Q: Which surface of the target does this binder cover?

A: The target is a LysR family transcriptional regulator from Thermoprotei, and the sequence may be just one domain of it. The binder is an antibody Fv, a VH paired with a VL. It sits on helical surface crowded with charge, mostly acidic side chains with a few arginines and a lysine among them, and on neighboring loops that include a glycine and a phenylalanine near the chain's end. No binding was measured here: the structures and the effects of every swap come from a structure prediction model.

Q: These are the sequences, with residues counted straight along each chain.
Target: MQVILISENRNLFDAKIEILITSKGIVVGGKGLAELLREIEESGSLRSAAKKMGMNYKRAWLKIKMAEAKAMVPLVERRRGRGGYVLSDEGKEFLRVYEEVESKLKDCGFI
Starting VH and VL: VH: DVQLQESGPSLVKPSQTLSLTCSVTGDSVSSGLWSWIRKFPGNRLEYMGYVNFLGKTFYNPSLKSRISITRDTSKNQYYLDLNSVTTEDTATYYCANGSERYWGQGTLVTVSA VL: DIVLTQSPATLSVTPGNSVSLSCRASQSVYHYLHWYQQKSHESPRLLIKYADRRMSGIPSRFRGRGRGTRFRLSINSVETEDFGMYFCQQDKDDLLTFGGGTKLEIK

The two are predicted to dock like this:
């Protein structure tokens, strides 16, 4: 006698959810951009954020620049008088929206 | 209102498998995320793992080869199996759901010869 | 593993006074930090989720704050029903971890 109904864990297919933030219907970015912006906010430096994420500075900068072009707003801005970058108000809003959606998915057990 | 209740043995001998059942009312184990957590003597809490709405599991790496979490949606229950127990597995075991908002009452399991 | 360090381990307080409990994470957990109360012979009770969001039915004397690696739970004007254990917990990723707890006891 075979006990087939006891294993819900044998699904042939699995799923992965990815959060994509859009502006006026255009995808601006997802998890990778959100993580980069989080690290910039916490360290106050794009260079430090890139290092923590294991990417070189140029790649991190291009990722942000491409997202800004799609959003048509700045996501980061230069720190006054010294080097380094901080989030713009729009960059903070991107992160807030991403984190709110992510939190709701966690609450429902989707991620 | 969601309610969870643990059931199973209170005494298990070393090297045996600890098996617990969580019975759920007020929600379906086929939706959401369903967890096991244990509290050791001395008030240390350890997250053990979960089964989610797709039947996907995650296990604490410290338990990886010993733990199994399964569910039976027709009975609205999910289960913990912990193999090869030692006295270090003596703890109060809780089932919990969601963002750990709803917890069972907990069941003390003692592992001793 | 993300280690959460709670301090102090024990806090003795006279009812009516205010206290602040600390939780420090070994790496950033952003806002994914939650606070629980556990009284003797009871299951843990979620007080605050996502650092500062008080759960429904939790008195306003409980306040959470913090982001990243440093978090605090404040209890203004402690009442006798507030004595017990307090735990912080993070769920930034799949492996949830808990702090060691702070015991709040009557002075």
């Amino acid at each position: 006698m075979q006990v087939i109904l006891i294993s819900e864990n044998r699904n042939l297919f699995d799923a992965k959810i990815e959060i994509l933030i859009t502006s006026k219907g255009i995808v601006v970015g997802g998890k990778g951009l959100a993580e980069l912006l989080r690290e910039i906010e916490e360290s106050g430096s794009l260079r430090s954020a890139a290092k923590k994420m294991g990417m070189n500075y140029k790649r991190a900068w291009l990722k942000i620049k491409m997202a800004e072009a799609k959003a048509m707003v700045p996501l980061v801005e230069r720190r006054r008088g010294r080097g380094g970058y901080v989030l713009s108000d729009e960059g903070k809003e991107f992160l807030r929206v991403y984190e709110e959606v992510e939190s709701k998915l966690k609450d429902c057990g989707f991620i | 209102d969601v309610q969870l209740q643990e059931s199973g043995p209170s005494l298990v001998k070393p090297s045996q498998t600890l098996s617990l059942t969580c019975s759920v009312t007020g929600d379906s184990v086929s939706s959401g995320l369903w967890s096991w957590i244990r509290k050791f003597p001395g008030n240390r809490l350890e997250y053990m793992g979960y089964v989610n709405f797709l039947g996907k599991t995650f296990y604490n790496p410290s338990l990886k080869s010993r733990i199994s979490i399964t569910r039976d949606t027709s009975k609205n229950q999910y289960y913990l199996d912990l193999n090869s127990v030692t006295t270090e597995d003596t703890a109060t075991y809780y089932c919990a759901n969601g963002s750990e908002r709803y917890w069972g009452q907990g069941t003390l399991v003692t592992v001793s010869a | 593993d993300i280690v959460l360090t709670q301090s102090p381990a024990t806090l003795s307080v006279t009812p009516g006074n205010s206290v602040s409990l600390s939780c420090r994470a070994s790496q950033s957990v952003y806002h994914y930090l939650h606070w629980y109360q556990q009284k003797s012979h009871e299951s843990p009770r979620l007080l605050i989720k996502y650092a500062d969001r008080r759960m429904s039915g939790i008195p306003s004397r409980f306040r959470g704050r913090g982001r990243g690696t440093r978090f605090r739970l404040s209890i203004n004007s402690v009442e006798t029903e507030d004595f017990g254990m307090y735990f912080c917990q993070q769920d930034k990723d799949d492996l949830l971890t808990f702090g060691g707890g702070t015991k709040l006891e009557i002075k």
How do the two chains divide that surface?

A: VL covers most of the helical part, around target residues Arg38, Glu99, Glu102 and Lys106. VH leans on the loops, near Asn11, Asp14, Gly109 and Phe110. The starting design is the first running best.

Q: Take Tyr30 in CDR-L1 of VL. It packs on the target's Arg38 and Glu42 and hydrogen-bonds to Glu39. Is the VL Y30R candidate predicted to be worse at binding the target than the running best?

A: Yes, it is predicted to be much worse, so the starting design stays the running best. The model finds no placement for Arg30 that it trusts, so there are no new contacts to read. One likely reason is that the swap removes an aromatic ring and brings a positive charge toward Arg38, though this candidate can't separate the two effects.

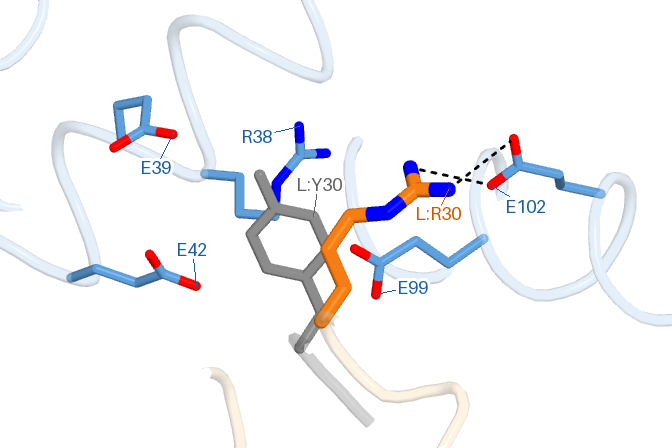
VL Y30R with target residues Arg38, Glu39, Glu42, Glu99 and Glu102; the old side chain is gray, the new one orange and the target blue. Dashes in these pictures mark polar contacts in a single prediction; a bond that most other predictions lack is treated as absent in the text.

Q: Now VH, at Phe53 in CDR-H2, which packs on the target's Phe110. Would F53Q be considered an affinity-maturing change?

A: No, it is predicted to erode affinity, and by a large margin. The starting design remains the running best. Gln53 has no reliable modelled position either. Glutamine is polar and has no ring, so it is probably a poor partner for a phenylalanine.

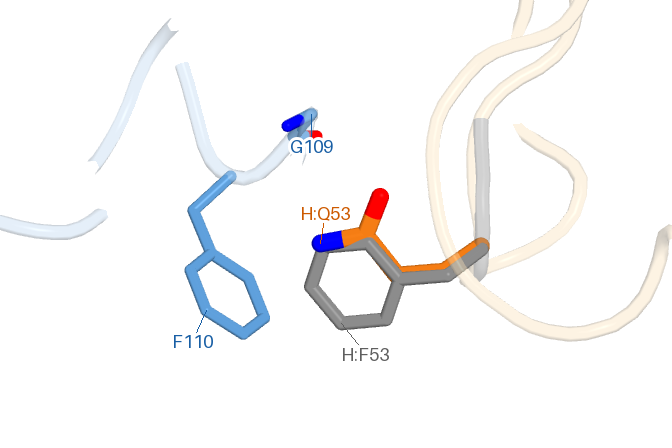
VH F53Q, with the variant laid onto the earlier design's pose, beside target residues Gly109 and Phe110.

Q: VH Glu100, in CDR-H3, has no steady contact with the target. How would you describe the impact of E100G on binding?

A: Positive, most likely: the candidate is predicted to bind better, and it becomes the running best. Gly100 has no steady contact either, so the contacts don't explain the gain. The swap does remove a negative charge from a binder facing a largely acidic surface, which may help, but that is only a guess.

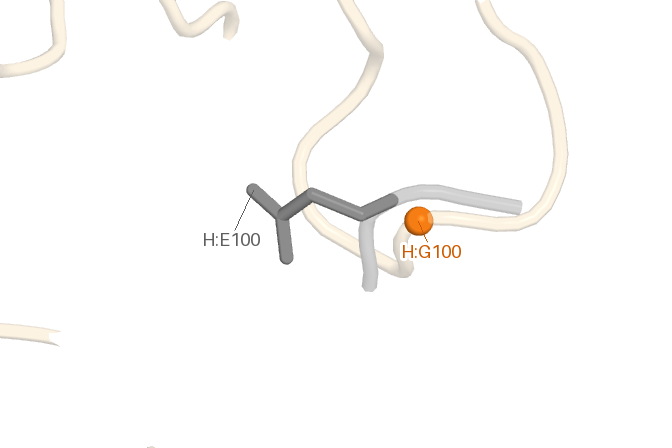
VH E100G, where no target residue is close enough to be drawn.

Q: Back in CDR-L1, VL Tyr32 hydrogen-bonds to the target's Arg38 and Glu102 and packs on Glu102 and Lys106. Y32F removes only the hydroxyl. Is this binder a worse binder after the swap than the running best is?

A: Yes, it is predicted to bind worse, so the running best keeps Tyr32. Phe32 still packs on Glu102 and Lys106, but both hydrogen bonds are gone. Since the ring stays in place, the missing hydroxyl is the likely cause.

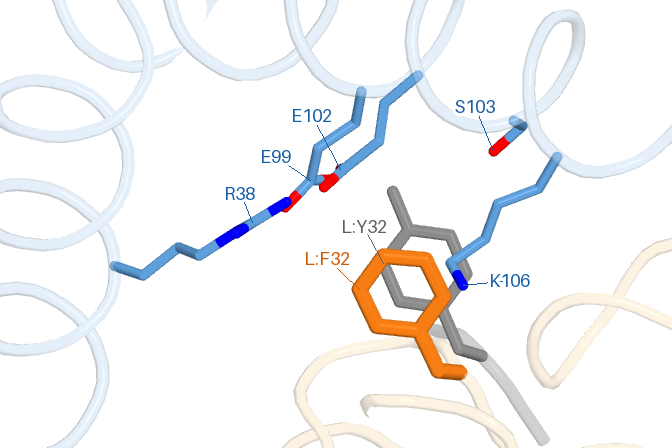
VL Y32F with target residues Arg38, Glu99, Glu102, Ser103 and Lys106.

Q: VL Asp91, in CDR-L3, makes a hydrogen bond to the target's Lys106 through its own backbone. Is the D91Y variant predicted to be worse at binding the target than the running best?

A: Yes, it is predicted to be worse, and the running best is unchanged. Tyr91 packs on Lys106, and its side chain hydrogen-bonds to that residue's backbone. Those contacts look no poorer than before, so they don't account for the loss. Giving up a negative charge beside a lysine may be part of it.

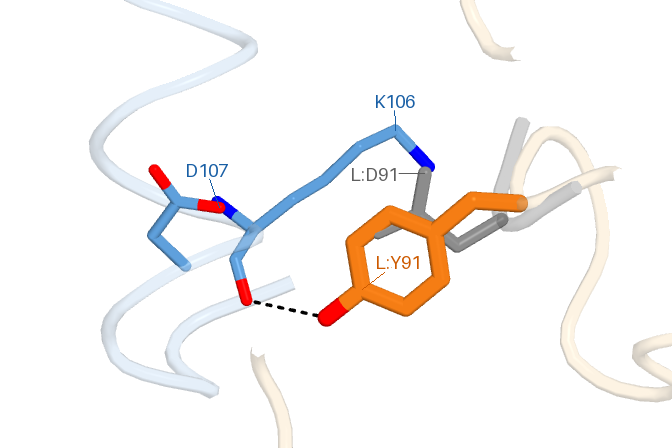
VL D91Y with target residues Lys106 and Asp107.

Q: Return to VL Tyr32, which has those hydrogen bonds to the target's Arg38 and Glu102 and packs on Glu102 and Lys106. Would Y32L be considered an affinity-maturing change?

A: No, it is predicted to erode affinity severely, and Tyr32 stays in the running best. The model can't place Leu32 with confidence. Leucine lacks the hydroxyl, as phenylalanine does, but it lacks the ring as well. The steeper predicted loss suggests that the ring matters in its own right.

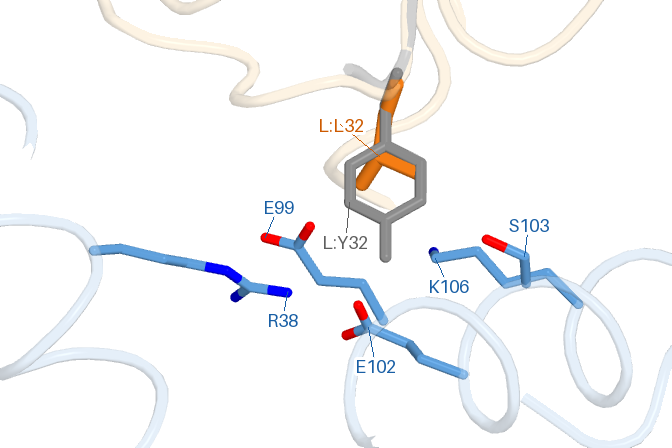
VL Y32L with target residues Arg38, Glu99, Glu102, Ser103 and Lys106.

Q: What about a charged side chain at the same place? Lysine could attract the target's Glu102, but Arg38 is also within reach of Tyr32. How would you describe the impact of VL Y32K on binding?

A: Negative, most likely, and strongly so. The running best still carries Tyr32. Again the model gives no pose worth reading for the new residue. Lysine has neither the ring nor the hydroxyl, and its charge would be unwelcome near Arg38.

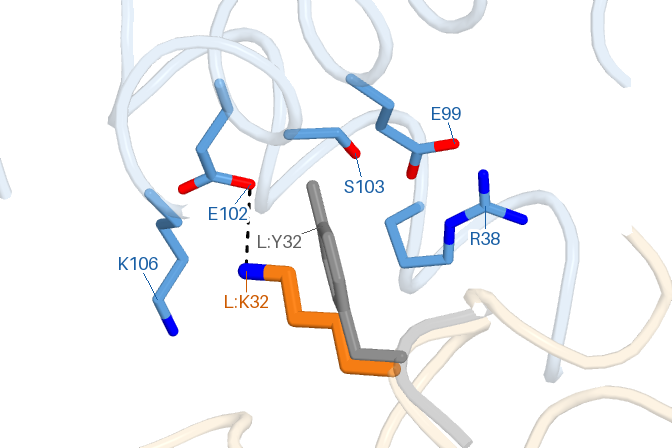
VL Y32K with target residues Arg38, Glu99, Glu102, Ser103 and Lys106.

Q: VH Leu33, in CDR-H1, packs on the target's Gly109. Is this binder a worse binder after L33M than the running best is?

A: No, it is predicted to bind about the same, so the running best keeps Leu33. Met33 packs on Gly109 too. Both side chains are hydrophobic and similar in size, which probably explains why so little changes.

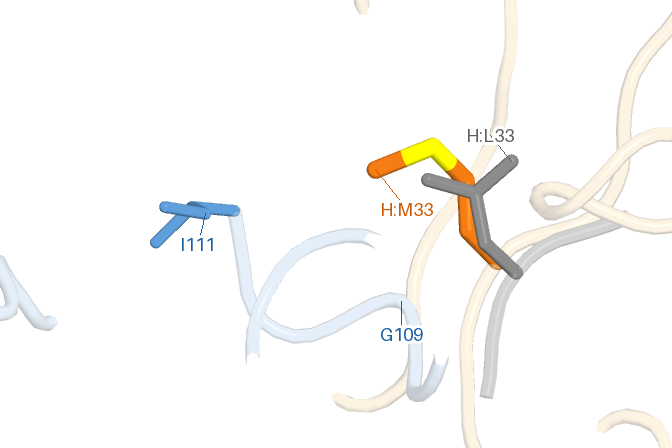
VH L33M with target residues Gly109 and Ile111.

Q: VL Tyr50, in CDR-L2, packs on the target's Ser103 and Asp107. Its side chain also hydrogen-bonds to Asp107 and to the backbone of Ser103. Is the Y50M variant predicted to be worse at binding the target than the running best?

A: No, it is predicted to be better, and it becomes the running best, now with VH E100G + VL Y50M. Met50 gives up both hydrogen bonds and packs on Glu99, Glu100 and Ser103. Elsewhere, VH gains contacts: the Asn52 side chain hydrogen-bonds to the backbone of Gly109, Phe53 reaches Gly109, and Ser99 packs on Asp107. VL loses some, namely Tyr30's contacts with Glu39 and Glu42 and His31's hydrogen bond to Ser103. The gain may come from this wider resettling as much as from methionine's own packing.

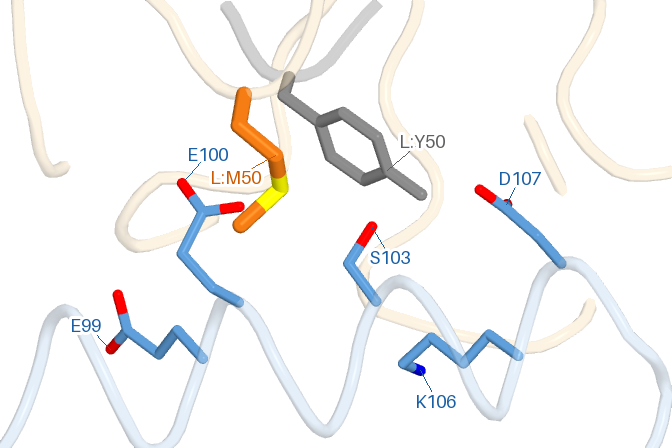
VL Y50M with target residues Glu99, Glu100, Ser103, Lys106 and Asp107.

Q: Also in CDR-L2, VL Arg53 forms a salt bridge with the target's Glu100. R53K keeps the positive charge. Would it be considered an affinity-maturing change?

A: No, it is predicted to erode affinity, so Arg53 stays in the running best. Lys53 loses the salt bridge and lies near the target's Arg96, where like charges repel. Trading an attraction for a repulsion is the likely reason.

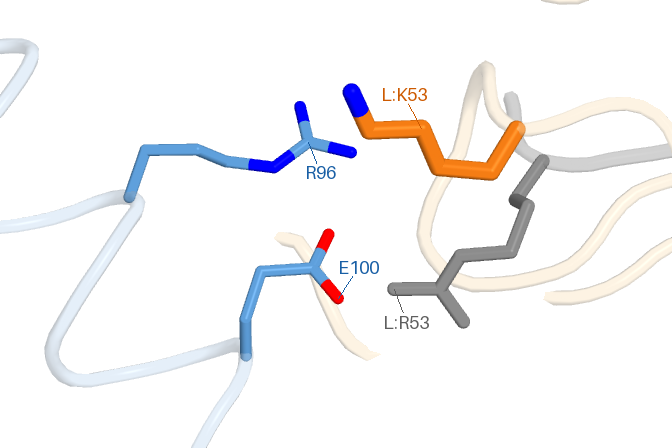
VL R53K with target residues Arg96 and Glu100.

Q: In the current running best, VL Tyr30 packs on the target's Arg38 alone. How would you describe the impact of Y30A on binding?

A: Negative, most likely, and the predicted drop is large. The running best holds on to Tyr30. Ala30 has only a marginal contact with Arg38. Nearby, His31 loses its hydrogen bond to and packing on Arg96, and Tyr32 loses its hydrogen bond to Arg38. Alanine adds no charge, so losing the large aromatic side chain appears to be harmful by itself.

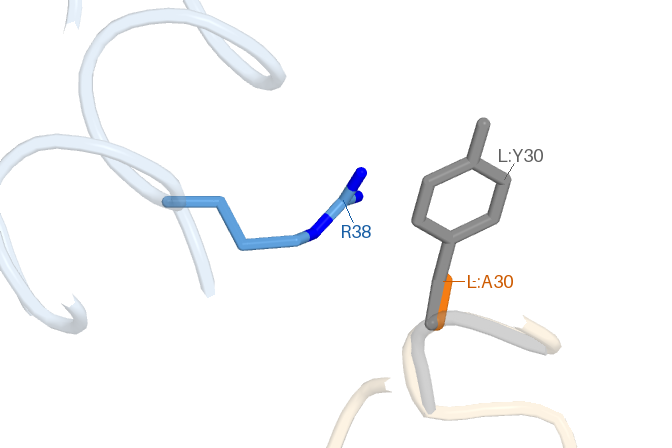
VL Y30A, with the old binder laid onto the new pose, beside target residue Arg38.

Q: VH Gly55, in CDR-H2, has no steady contact with the target. Is this binder a worse binder after G55A than the running best is?

A: No, it is predicted to bind about the same, and the running best keeps Gly55. Ala55 makes no steady contact either. VL His31 loses its hydrogen bond to the target's Arg96, apparently at little cost. One extra methyl group at a spot without contacts would not be expected to matter much.

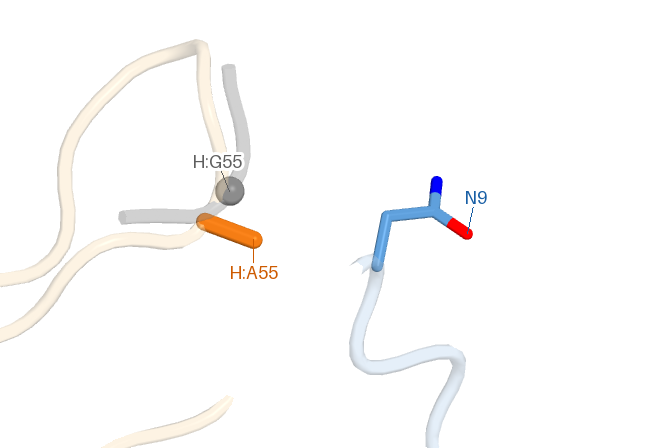
VH G55A with target residue Asn9.

Q: VL Y32K can be asked again, now on a background carrying Met50. Here Tyr32 hydrogen-bonds to the target's Arg38 and Glu102 and packs on Glu99. Is the variant predicted to be worse at binding the target than the running best?

A: Yes, it is predicted to be far worse, as it was on the earlier background, and Tyr32 stays. This time Lys32 can be seen: it forms a salt bridge with Glu102 but sits close to Arg38, a like charge. His31 loses its contacts with Arg96, and Met50 its packing on Glu100. Tyr30 regains Glu42, and the backbone of Asp93 hydrogen-bonds to Lys106. The new salt bridge evidently doesn't make up for the lost tyrosine.

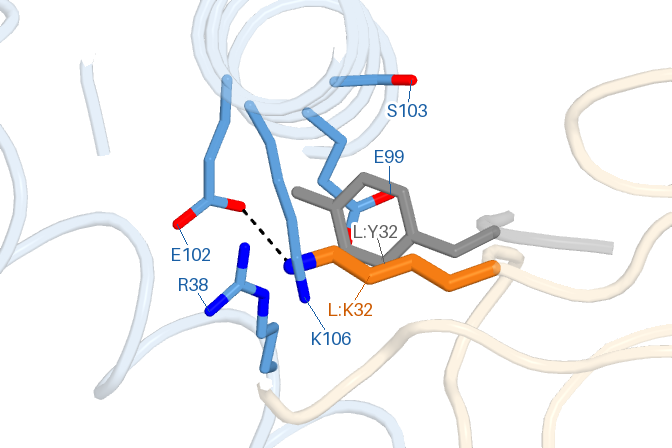
VL Y32K on the Met50 background, with target residues Arg38, Glu99, Glu102, Ser103 and Lys106.

Q: VL Ser28, in CDR-L1, hydrogen-bonds to the target's Glu42. Would S28T be considered an affinity-maturing change?

A: No, affinity is predicted to stay flat, and the running best keeps Ser28. Thr28 is left with only a slight contact with Glu42 and no hydrogen bond. That bond therefore seems to contribute little.

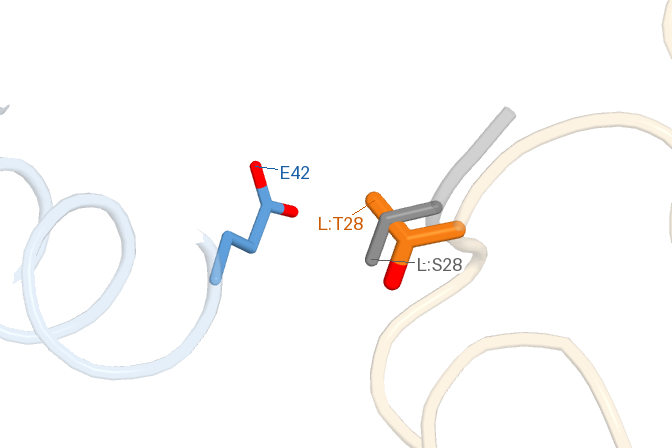
VL S28T with target residue Glu42.

Q: VL Y30R also comes up again on this background, where Tyr30 packs on the target's Arg38. How would you describe its impact on binding?

A: Negative, most likely, and again by a wide margin, so Tyr30 stays. Arg30 finds no steady contact. His31 shifts from Arg96 to Arg38, Ser28 loses its hydrogen bond to Glu42, and Arg67 packs on Glu42. As with alanine, the missing aromatic ring is the likeliest common cause.

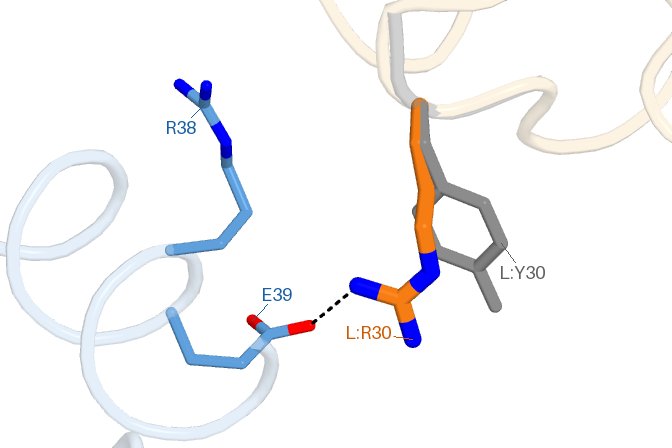
VL Y30R on the Met50 background, with the old binder laid onto the new pose, beside target residues Arg38 and Glu39.

Q: VH Leu54, in CDR-H2, hydrogen-bonds to the target's Asn11 through its own backbone. Is this binder a worse binder after L54P than the running best is?

A: No, it is predicted to bind about the same, and Leu54 is kept. Pro54 has no steady contact, and His31 of VL again loses its hydrogen bond to Arg96. The backbone bond to Asn11 appears to add little.

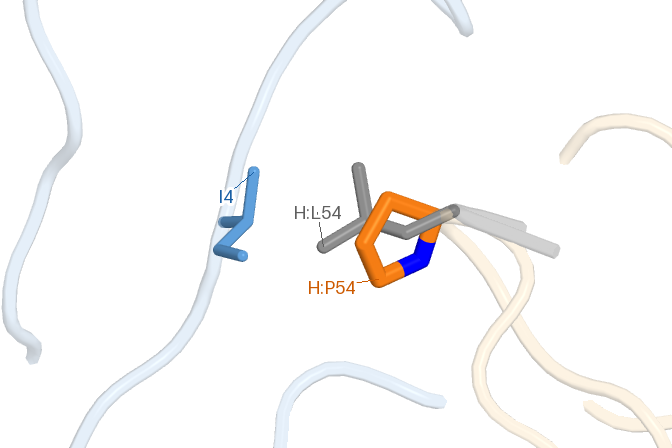
VH L54P, with the old binder laid onto the new pose, beside target residue Ile4.

Q: Which design is the overall best, then?

A: It is the starting design with VH E100G + VL Y50M. It is predicted to bind far better than the start, though the model is only moderately confident in its interface.
Final VH and VL: VH: DVQLQESGPSLVKPSQTLSLTCSVTGDSVSSGLWSWIRKFPGNRLEYMGYVNFLGKTFYNPSLKSRISITRDTSKNQYYLDLNSVTTEDTATYYCANGSGRYWGQGTLVTVSA VL: DIVLTQSPATLSVTPGNSVSLSCRASQSVYHYLHWYQQKSHESPRLLIKMADRRMSGIPSRFRGRGRGTRFRLSINSVETEDFGMYFCQQDKDDLLTFGGGTKLEIK

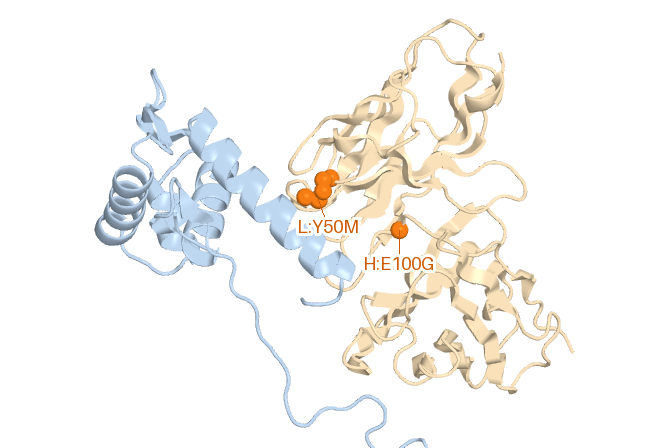
The whole final complex, with the target in pale blue, the binder in pale orange, and the side chains that differ from the start as orange spheres.

Q: What does this target want from a binder?

A: The predictions favor aromatic side chains at a few key places. VL Tyr30 should stay aromatic against Arg38, since both arginine and alanine are costly there. VL Tyr32 needs its ring and its hydroxyl: phenylalanine loses some binding, while leucine and lysine lose far more. VH Phe53 suits the patch around Gly109 and Phe110, where polar glutamine does badly.

Charge has to be placed with care. VL Arg53 pairs with Glu100, and lysine is not an equal substitute. Positive side chains near Arg38 or Arg96 are best avoided, even with acids close by. VL Asp91 is better kept than replaced by tyrosine, though the reason is unclear.

At VL position 50, methionine is favored over tyrosine despite making fewer hydrogen bonds, and at VH position 100, glycine is favored over glutamate for reasons the contacts don't show. VH Leu33, Leu54 and Gly55 and VL Ser28 tolerate the single swaps tried, so they look like poor places to expect large gains from similar changes. The salt bridges from VL Lys49 to Asp107 and from VL Arg67 to Glu41 and Glu99 look sensible on this acidic surface, but no swap tests them.